Student: The target is a transcriptional regulator, possibly just one domain of it: MIGNQNNPLNAAFHRRAVEQQFHALKVACDEMKAMLDLPSWDPQLEDYYDGLLVKRDDIINRLRLAGMFL

The starting binder is this minibinder: SILAIFERFERIRERWRRRRRRSSSRSRRRVRTEVLTELYEIAYELYEIFVRRIRRRGGGEDEEEEEESLFAAEYLIRSIEQLSAEIERFA

Predicted structure:
């Protein structure tokens, strides 16, 4: 098997990986929404939110490489 | 259905256009995050529709519906991409 996505096992693996990335994306975005409901942030929370942005962007890039239009 | 997703996309776009310029820095972050989250959710729903169509048998009475759905899905995919890019560029 040399990376051929026509193989049924590779197709199932690709689908599961995409589903896992969408789930991770929703979790990251929901966490950012929860942080934005807080009245204020100290610098540690600012750094944490920036980390969530990087994580979100990484997930989006993986989805784009998998052929998703985001 | 793809039509339901399109209607939801239109509501999201209208909300973004109405809210994008009214707020403090924190509120702008919130609106951007909310709108992008909803766009990602409908992108996932559209992906599920494509996966289900790959698994359906071809032919039969559904050909006309499938052609209209594919046209609407293609338009919707481009529209989601354009709006996502617009939101990401908005300061």
């Amino acid at each position: 098997m040399i990376g051929n996505q026509n193989n049924p096992l590779n197709a199932a693996f690709h689908r599961r990986a995409v589903e896992q990335q969408f789930h991770a994306l929703k979790v990251a975005c929901d966490e950012m929404k929860a942080m934005l409901d807080l009245p204020s942030w100290d610098p540690q929370l600012e750094d944490y939110y920036d980390g969530l942005l990087v994580k979100r962007d990484d997930i989006i890039n993986r989805l784009r490489l998998a052929g998703m239009f985001l | 259905s793809i039509l339901a997703i399109f209607e939801r996309f239109e509501r999201i776009r209208e909300r973004w256009r109405r809210r994008r310029r009214r707020s403090s820095s924190r509120s702008r972050r919130r609106v951007r995050t909310e709108v992008l989250t909803e766009l990602y959710e409908i992108a996932y729903e559209l992906y599920e529709i494509f996966v289900r169509r790959i698994r359906r048998r071809g032919g039969g009475e559904d050909e006309e519906e499938e052609e209209e759905s594919l046209f609407a899905a293609e338009y919707l995919i481009r529209s989601i991409e354009q709006l996502s890019a617009e939101i990401e560029r908005f300061a």

Tutor: The structures and binding effects here are model predictions, so experiments might show something different.

Student: What happens with T to D at position 37 and Y to L at position 44 of the binder?

Tutor: Predicted binding is weaker. In the parent sequence, T37 rests on target C29 and Y44 on target F22. The variant has no reliable pose, so lost aromatic packing is only a possible cause.

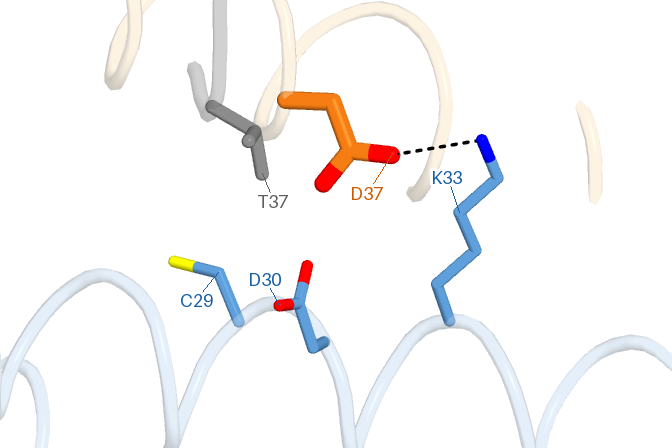
T to D at position 37 near target C29, D30 and K33, with the old side chain gray, the new one orange and target residues blue. These views use one predicted model apiece and draw its polar contacts as dashes; the description keeps to bonds found in a majority of the models.

Student: And E to R at position 34 with Y to M at position 40?

Tutor: Computed binding goes down, and the placement becomes uncertain. Binder E34 has no lasting contact, whereas Y40 lies against target L25, C29, R56 and I60. Flexible methionine may fill that site less well, though either swap could be responsible.

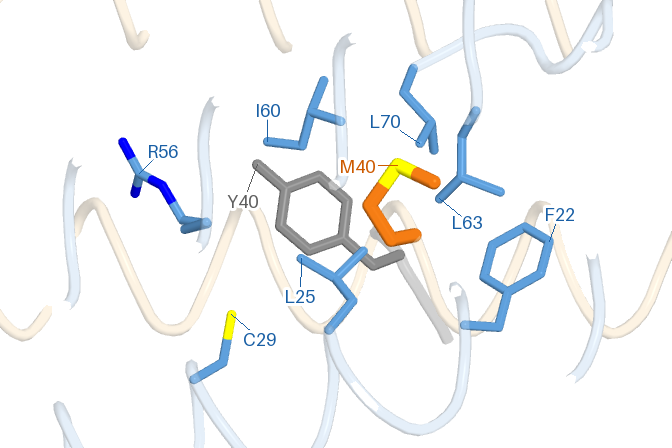
Y to M at position 40, overlaid on the parent's pose, near target L25, C29, R56 and I60.

Student: What about Y to E at position 40 alone?

Tutor: It is predicted to bind more weakly, with no dependable pose. Despite target R56 nearby, a carboxylate probably cannot replace the ring's packing on target L25, C29 and I60.

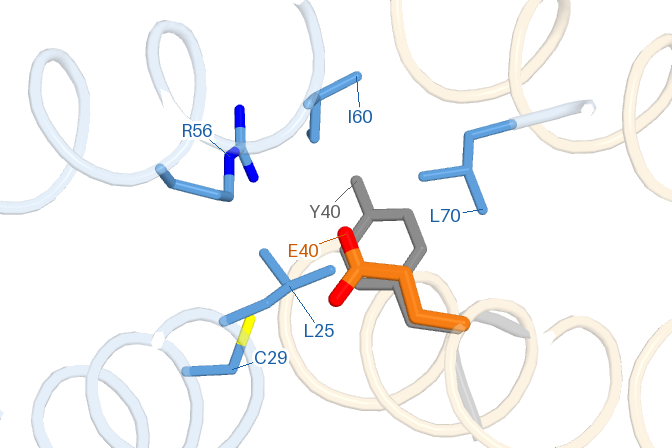
Y to E at position 40, overlaid on the parent's pose, near target L25, C29, R56 and I60.

Student: How about R to Y at position 29 and R to M at position 30?

Tutor: Predicted binding is reduced. Binder R29 lies on target W41 and Y49 and forms a salt bridge with E46, while binder R30 covers target L36 and pairs with D37. The new pose is unclear, but neutral side chains cannot keep those bridges.

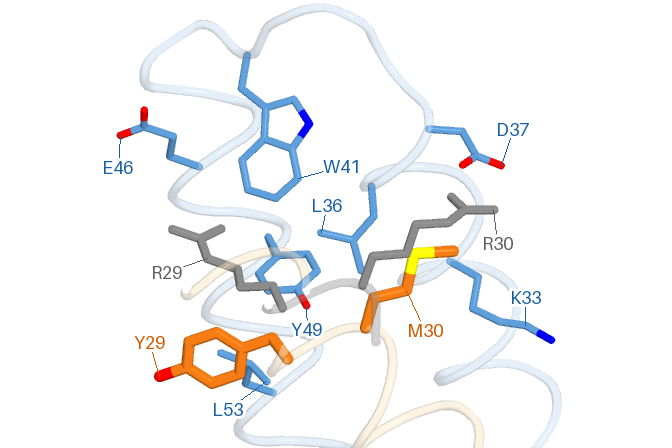
R to Y at position 29 and R to M at position 30, near target L36, D37, W41, E46 and Y49.

Student: And R to I at position 30 with A to M at position 43?

Tutor: The pair is predicted to be damaging and leaves the binder's placement unresolved. Isoleucine gives up the charge facing target D37. Binder A43 only grazes target F22 and L70, so methionine might also crowd that spot.

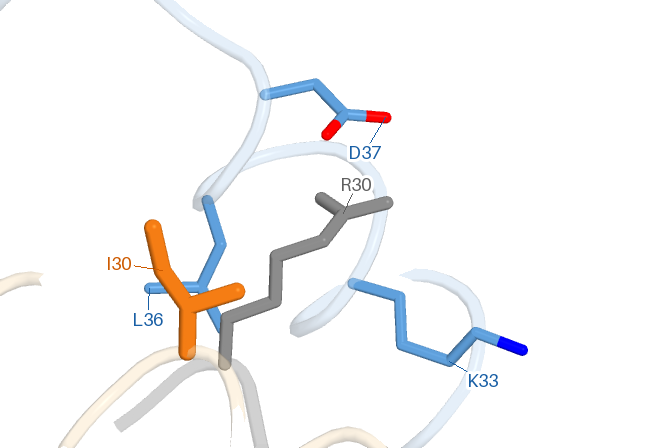
R to I at position 30, near target K33, L36 and D37.

Student: What do T to A at position 33 and Y to H at position 40 do?

Tutor: Computed binding drops, and no clear pose emerges. Binder T33 touches target M32 and L36 and hydrogen-bonds to Y49. Alanine lacks that hydroxyl, and histidine offers a smaller, more polar ring than tyrosine. Either change could matter.

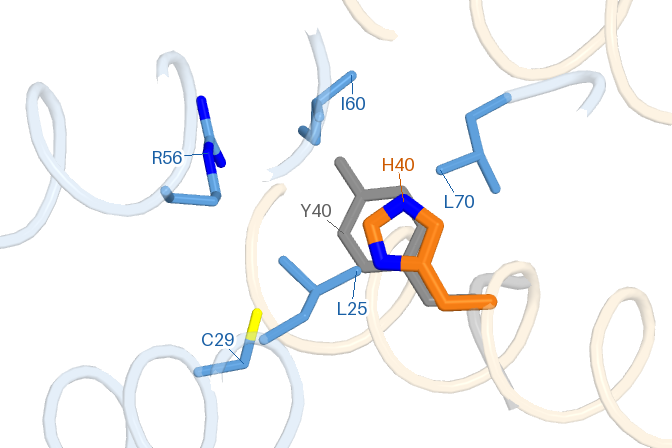
Y to H at position 40, overlaid on the parent's pose, near target L25, C29, R56 and I60.

Student: And T to V at position 37 with Y to F at position 40?

Tutor: This variant is predicted to bind more weakly. Both parent residues touch target C29, and both swaps remove a hydroxyl while roughly preserving shape. With no trustworthy pose, the contacts don't explain the drop.

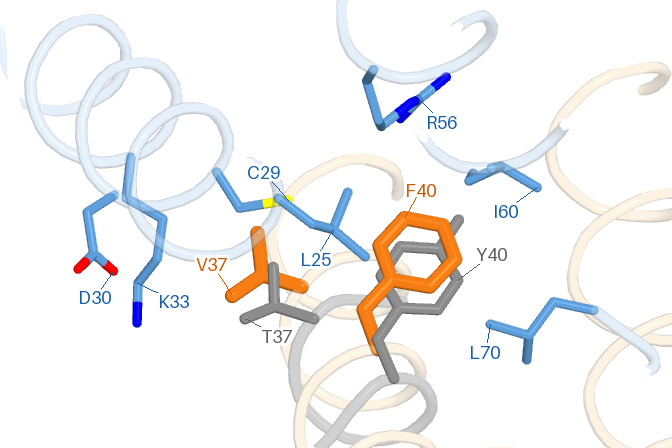
T to V at position 37 and Y to F at position 40, near target L25, C29, K33, R56 and I60.

Student: What about E to T at position 41 and I to T at position 77?

Tutor: Predicted binding is stronger, and this becomes the parent sequence. Binder position 41 has no steady contact either way, and T77 sits on target F69 as isoleucine did. Binder E81 now reaches F69 too, while binder R29 leaves target Y49. These shifts don't clearly explain the gain.

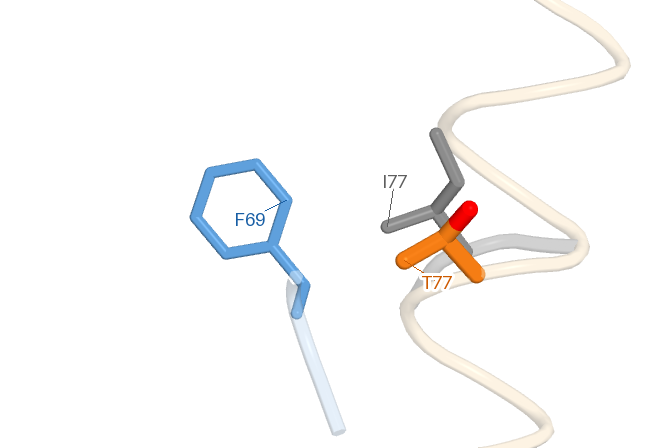
I to T at position 77, beside target F69.

Student: What does T to L at position 77 do?

Tutor: Computed binding falls sharply. Binder T77 rests on target F69, but with leucine the complex has no convincing arrangement. Leucine ordinarily suits an aromatic neighbor, so the contacts leave this unexplained.

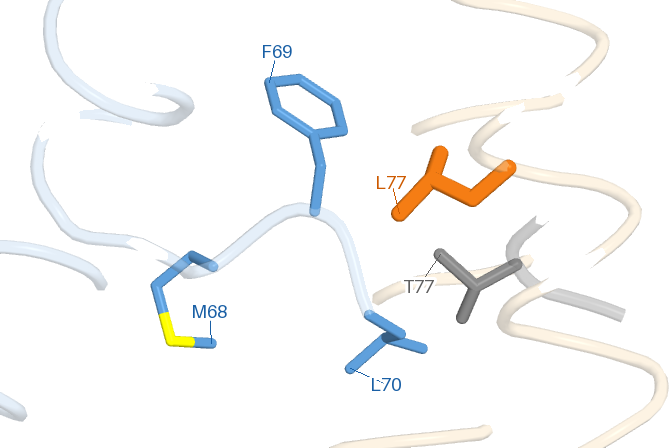
T to L at position 77, near target M68, F69 and L70.

Student: And L to I at position 36 with E to R at position 81?

Tutor: Predicted binding is much weaker, and the pose is uncertain. Binder L36 only brushes target R56, while binder E81 lies on target F69 and L70. Arginine there might be repelled by target R64, though the branched isoleucine could also unsettle the binder's helix.

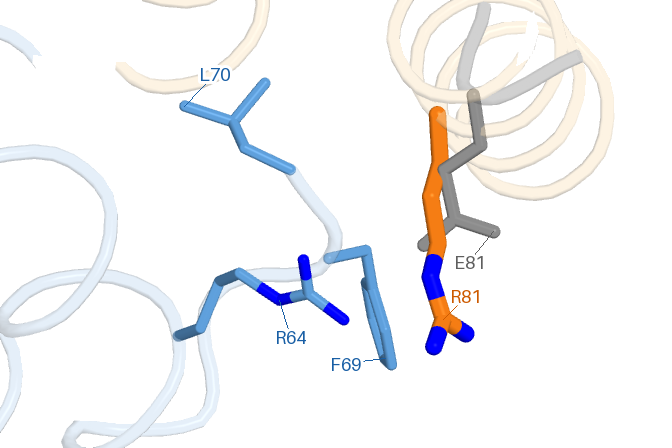
E to R at position 81, near target R64, F69 and L70.

Student: How do R to S at position 26 and Y to A at position 44 fare?

Tutor: They are predicted to be very damaging. Binder R26 lies on target L36 and W41 and hydrogen-bonds to the L38 backbone, and binder Y44 covers target E19 and F22. No firm pose results, but such short replacements probably cannot reach those partners.

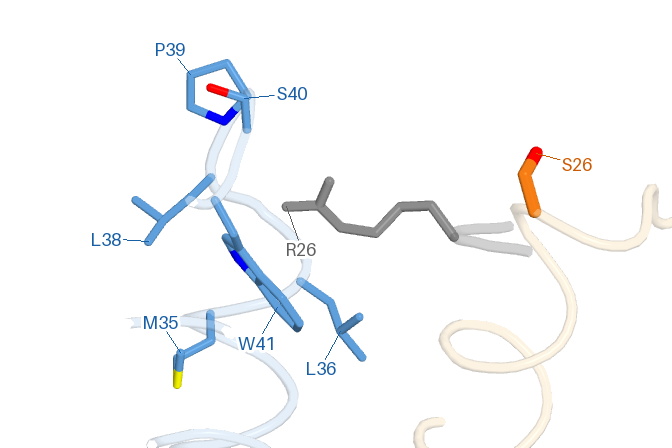
R to S at position 26, overlaid on the parent's pose, near target L36, L38 and W41.

Student: And Y to I at position 40 with E to D at position 81?

Tutor: Computed binding goes far down, without a reliable pose. Isoleucine may not match the ring's fit against target L25, C29 and I60. Aspartate shortens the side chain lying on target F69 and L70, and the two effects can't be separated.

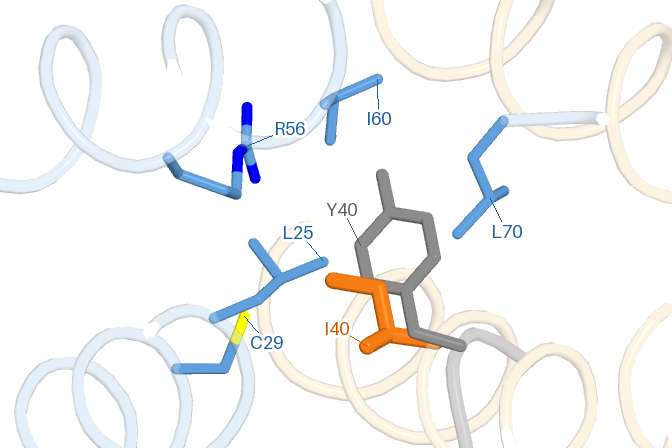
Y to I at position 40, near target L25, C29, R56 and I60.

Student: What about R to Y at position 26 and R to K at position 29?

Tutor: The variant is predicted to bind far more weakly, and its placement is doubtful. Both arginines lie on target L36 and W41, with R26 bonding to the target's L38 backbone and R29 pairing with its E46. Lysine keeps the charge, but neither replacement has the flat guanidinium group, which may matter here.

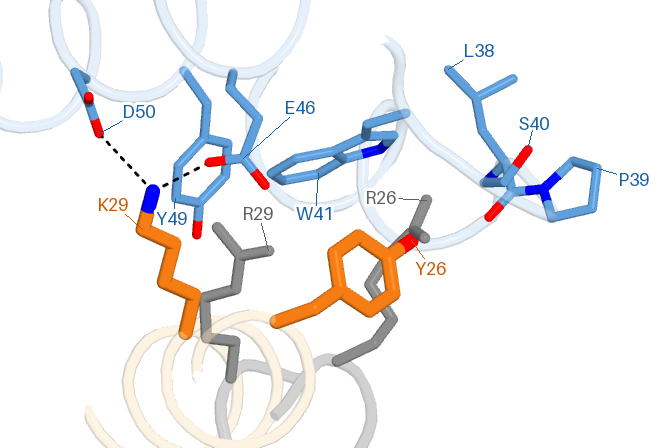
R to Y at position 26 and R to K at position 29, near target L38, W41, E46 and Y49.

Student: And T to D at position 37 by itself?

Tutor: Predicted binding is improved, so the swap joins the parent sequence. Binder D37 keeps threonine's contact with target C29 and adds salt bridges to target K26 and K33, which apparently outweigh the like charge of target D30. This casts suspicion on leucine 44 in the first variant, although the parent differed then.

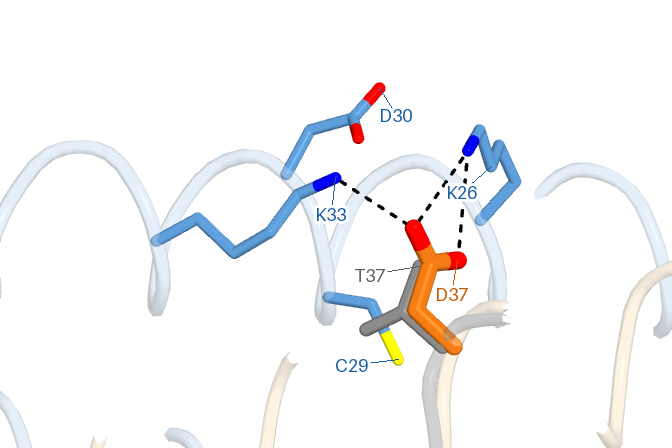
T to D at position 37, near target K26, C29, D30 and K33.

Student: What happens with E to R at position 74 and E to D at position 81?

Tutor: Computed binding goes up, and both swaps are carried forward. Binder D81 stays on target F69, gives up packing on L70 and forms a salt bridge with R64. Binder position 74, previously without a steady contact, now skims target L70. Elsewhere, binder R26 gains a hydrogen bond to the target's L36 backbone, while binder T33 and Y40 lose some packing. The bridge is a plausible cause, but neither swap is tested alone.

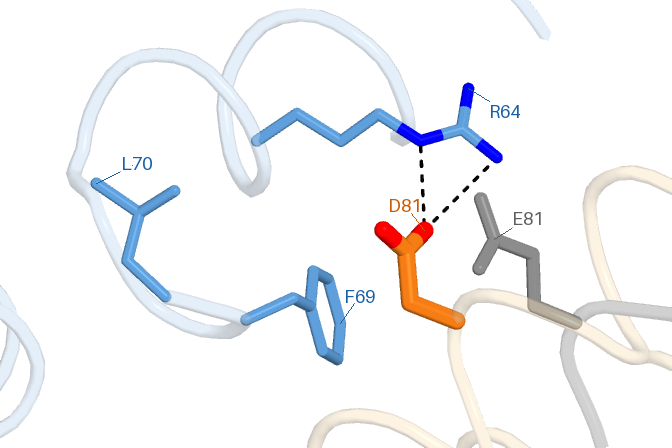
E to D at position 81, near target R64, F69 and L70.

Student: And I to E at position 54 with T to L at position 77?

Tutor: This variant is predicted to bind more tightly and becomes the parent sequence. Binder position 54 makes no steady contact before or after, while L77 reaches target M68 as well as F69. Binder Y40 trades target L63 and F69 for C29 and R56, and binder A43 settles on F69. Leucine alone cut predicted binding sharply in an earlier parent, so its effect seems to depend on E54 or the intervening swaps.

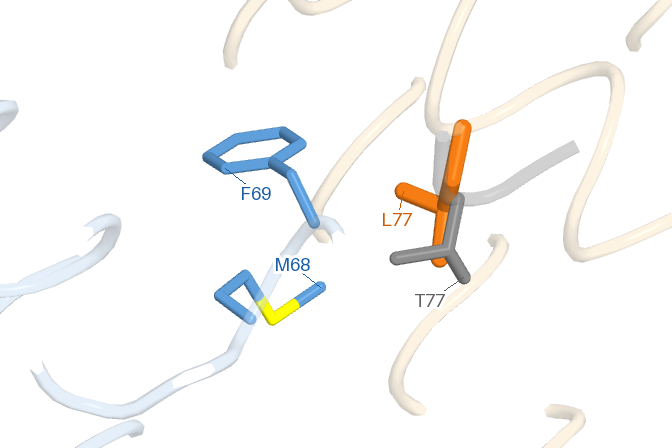
T to L at position 77, beside target M68 and F69.

Student: How about E to R at position 63 and A to G at position 73?

Tutor: Predicted binding is essentially unchanged, and the parent sequence stays. Neither binder position holds a contact with the target before or after, which probably explains the indifference.

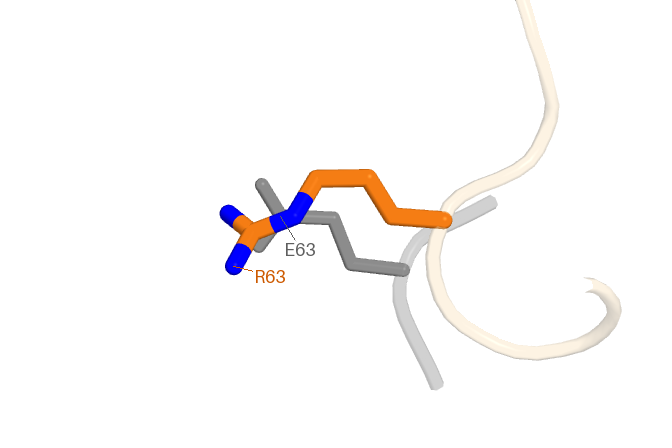
E to R at position 63, with no target residue close enough to draw.

Student: And T to A at position 33 alone?

Tutor: It is predicted to be tolerated, with no real gain, so it isn't kept. Threonine touches target K33 and hydrogen-bonds to Y49, whereas alanine only grazes them, along with target L36 and R56. Binder D37 picks up packing on target K33, and binder R29 leaves Y49. The hydrogen bond appears dispensable in this parent.

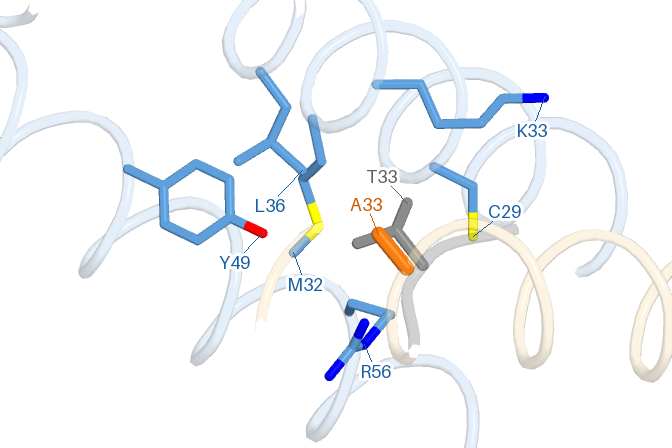
T to A at position 33, near target K33, L36, Y49 and R56.

Student: Which design is best overall?

Tutor: The one with D37, T41, E54, R74, L77 and D81. It has a confident modelled interface and is predicted to bind far more tightly than the start: SILAIFERFERIRERWRRRRRRSSSRSRRRVRTEVLDELYTIAYELYEIFVRRERRRGGGEDEEEEEESLFAARYLLRSIDQLSAEIERFA

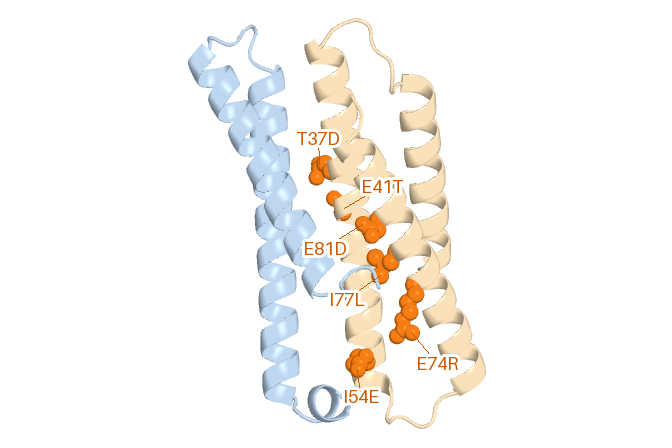
The final complex, with the target pale blue, the binder pale orange and side chains that differ from the start as orange spheres.

Student: So what does this target want from a binder?

Tutor: The predictions favor a helix with arginines at 26, 29 and 30, packing around target L36 and W41, bonding to the backbone and pairing with target D37 and E46. They favor binder aspartates at 37, between target K26 and K33, and at 81, beside target R64.

For packing, they favor binder Y40 against target L25, C29, R56 and I60, and binder Y44 on target F22. Binder Y47, never varied, also covers target V18, F22 and M68. Leucine at 77 suits target M68 and F69 only in the later setting, while binder positions 33, 63 and 73 show some freedom.

Avoid replacing Y40, even with another ring, and be wary of replacing the interface arginines, shrinking Y44 or putting a positive charge at 81. Most of those warnings come from paired swaps, so the predictions leave each position's share uncertain.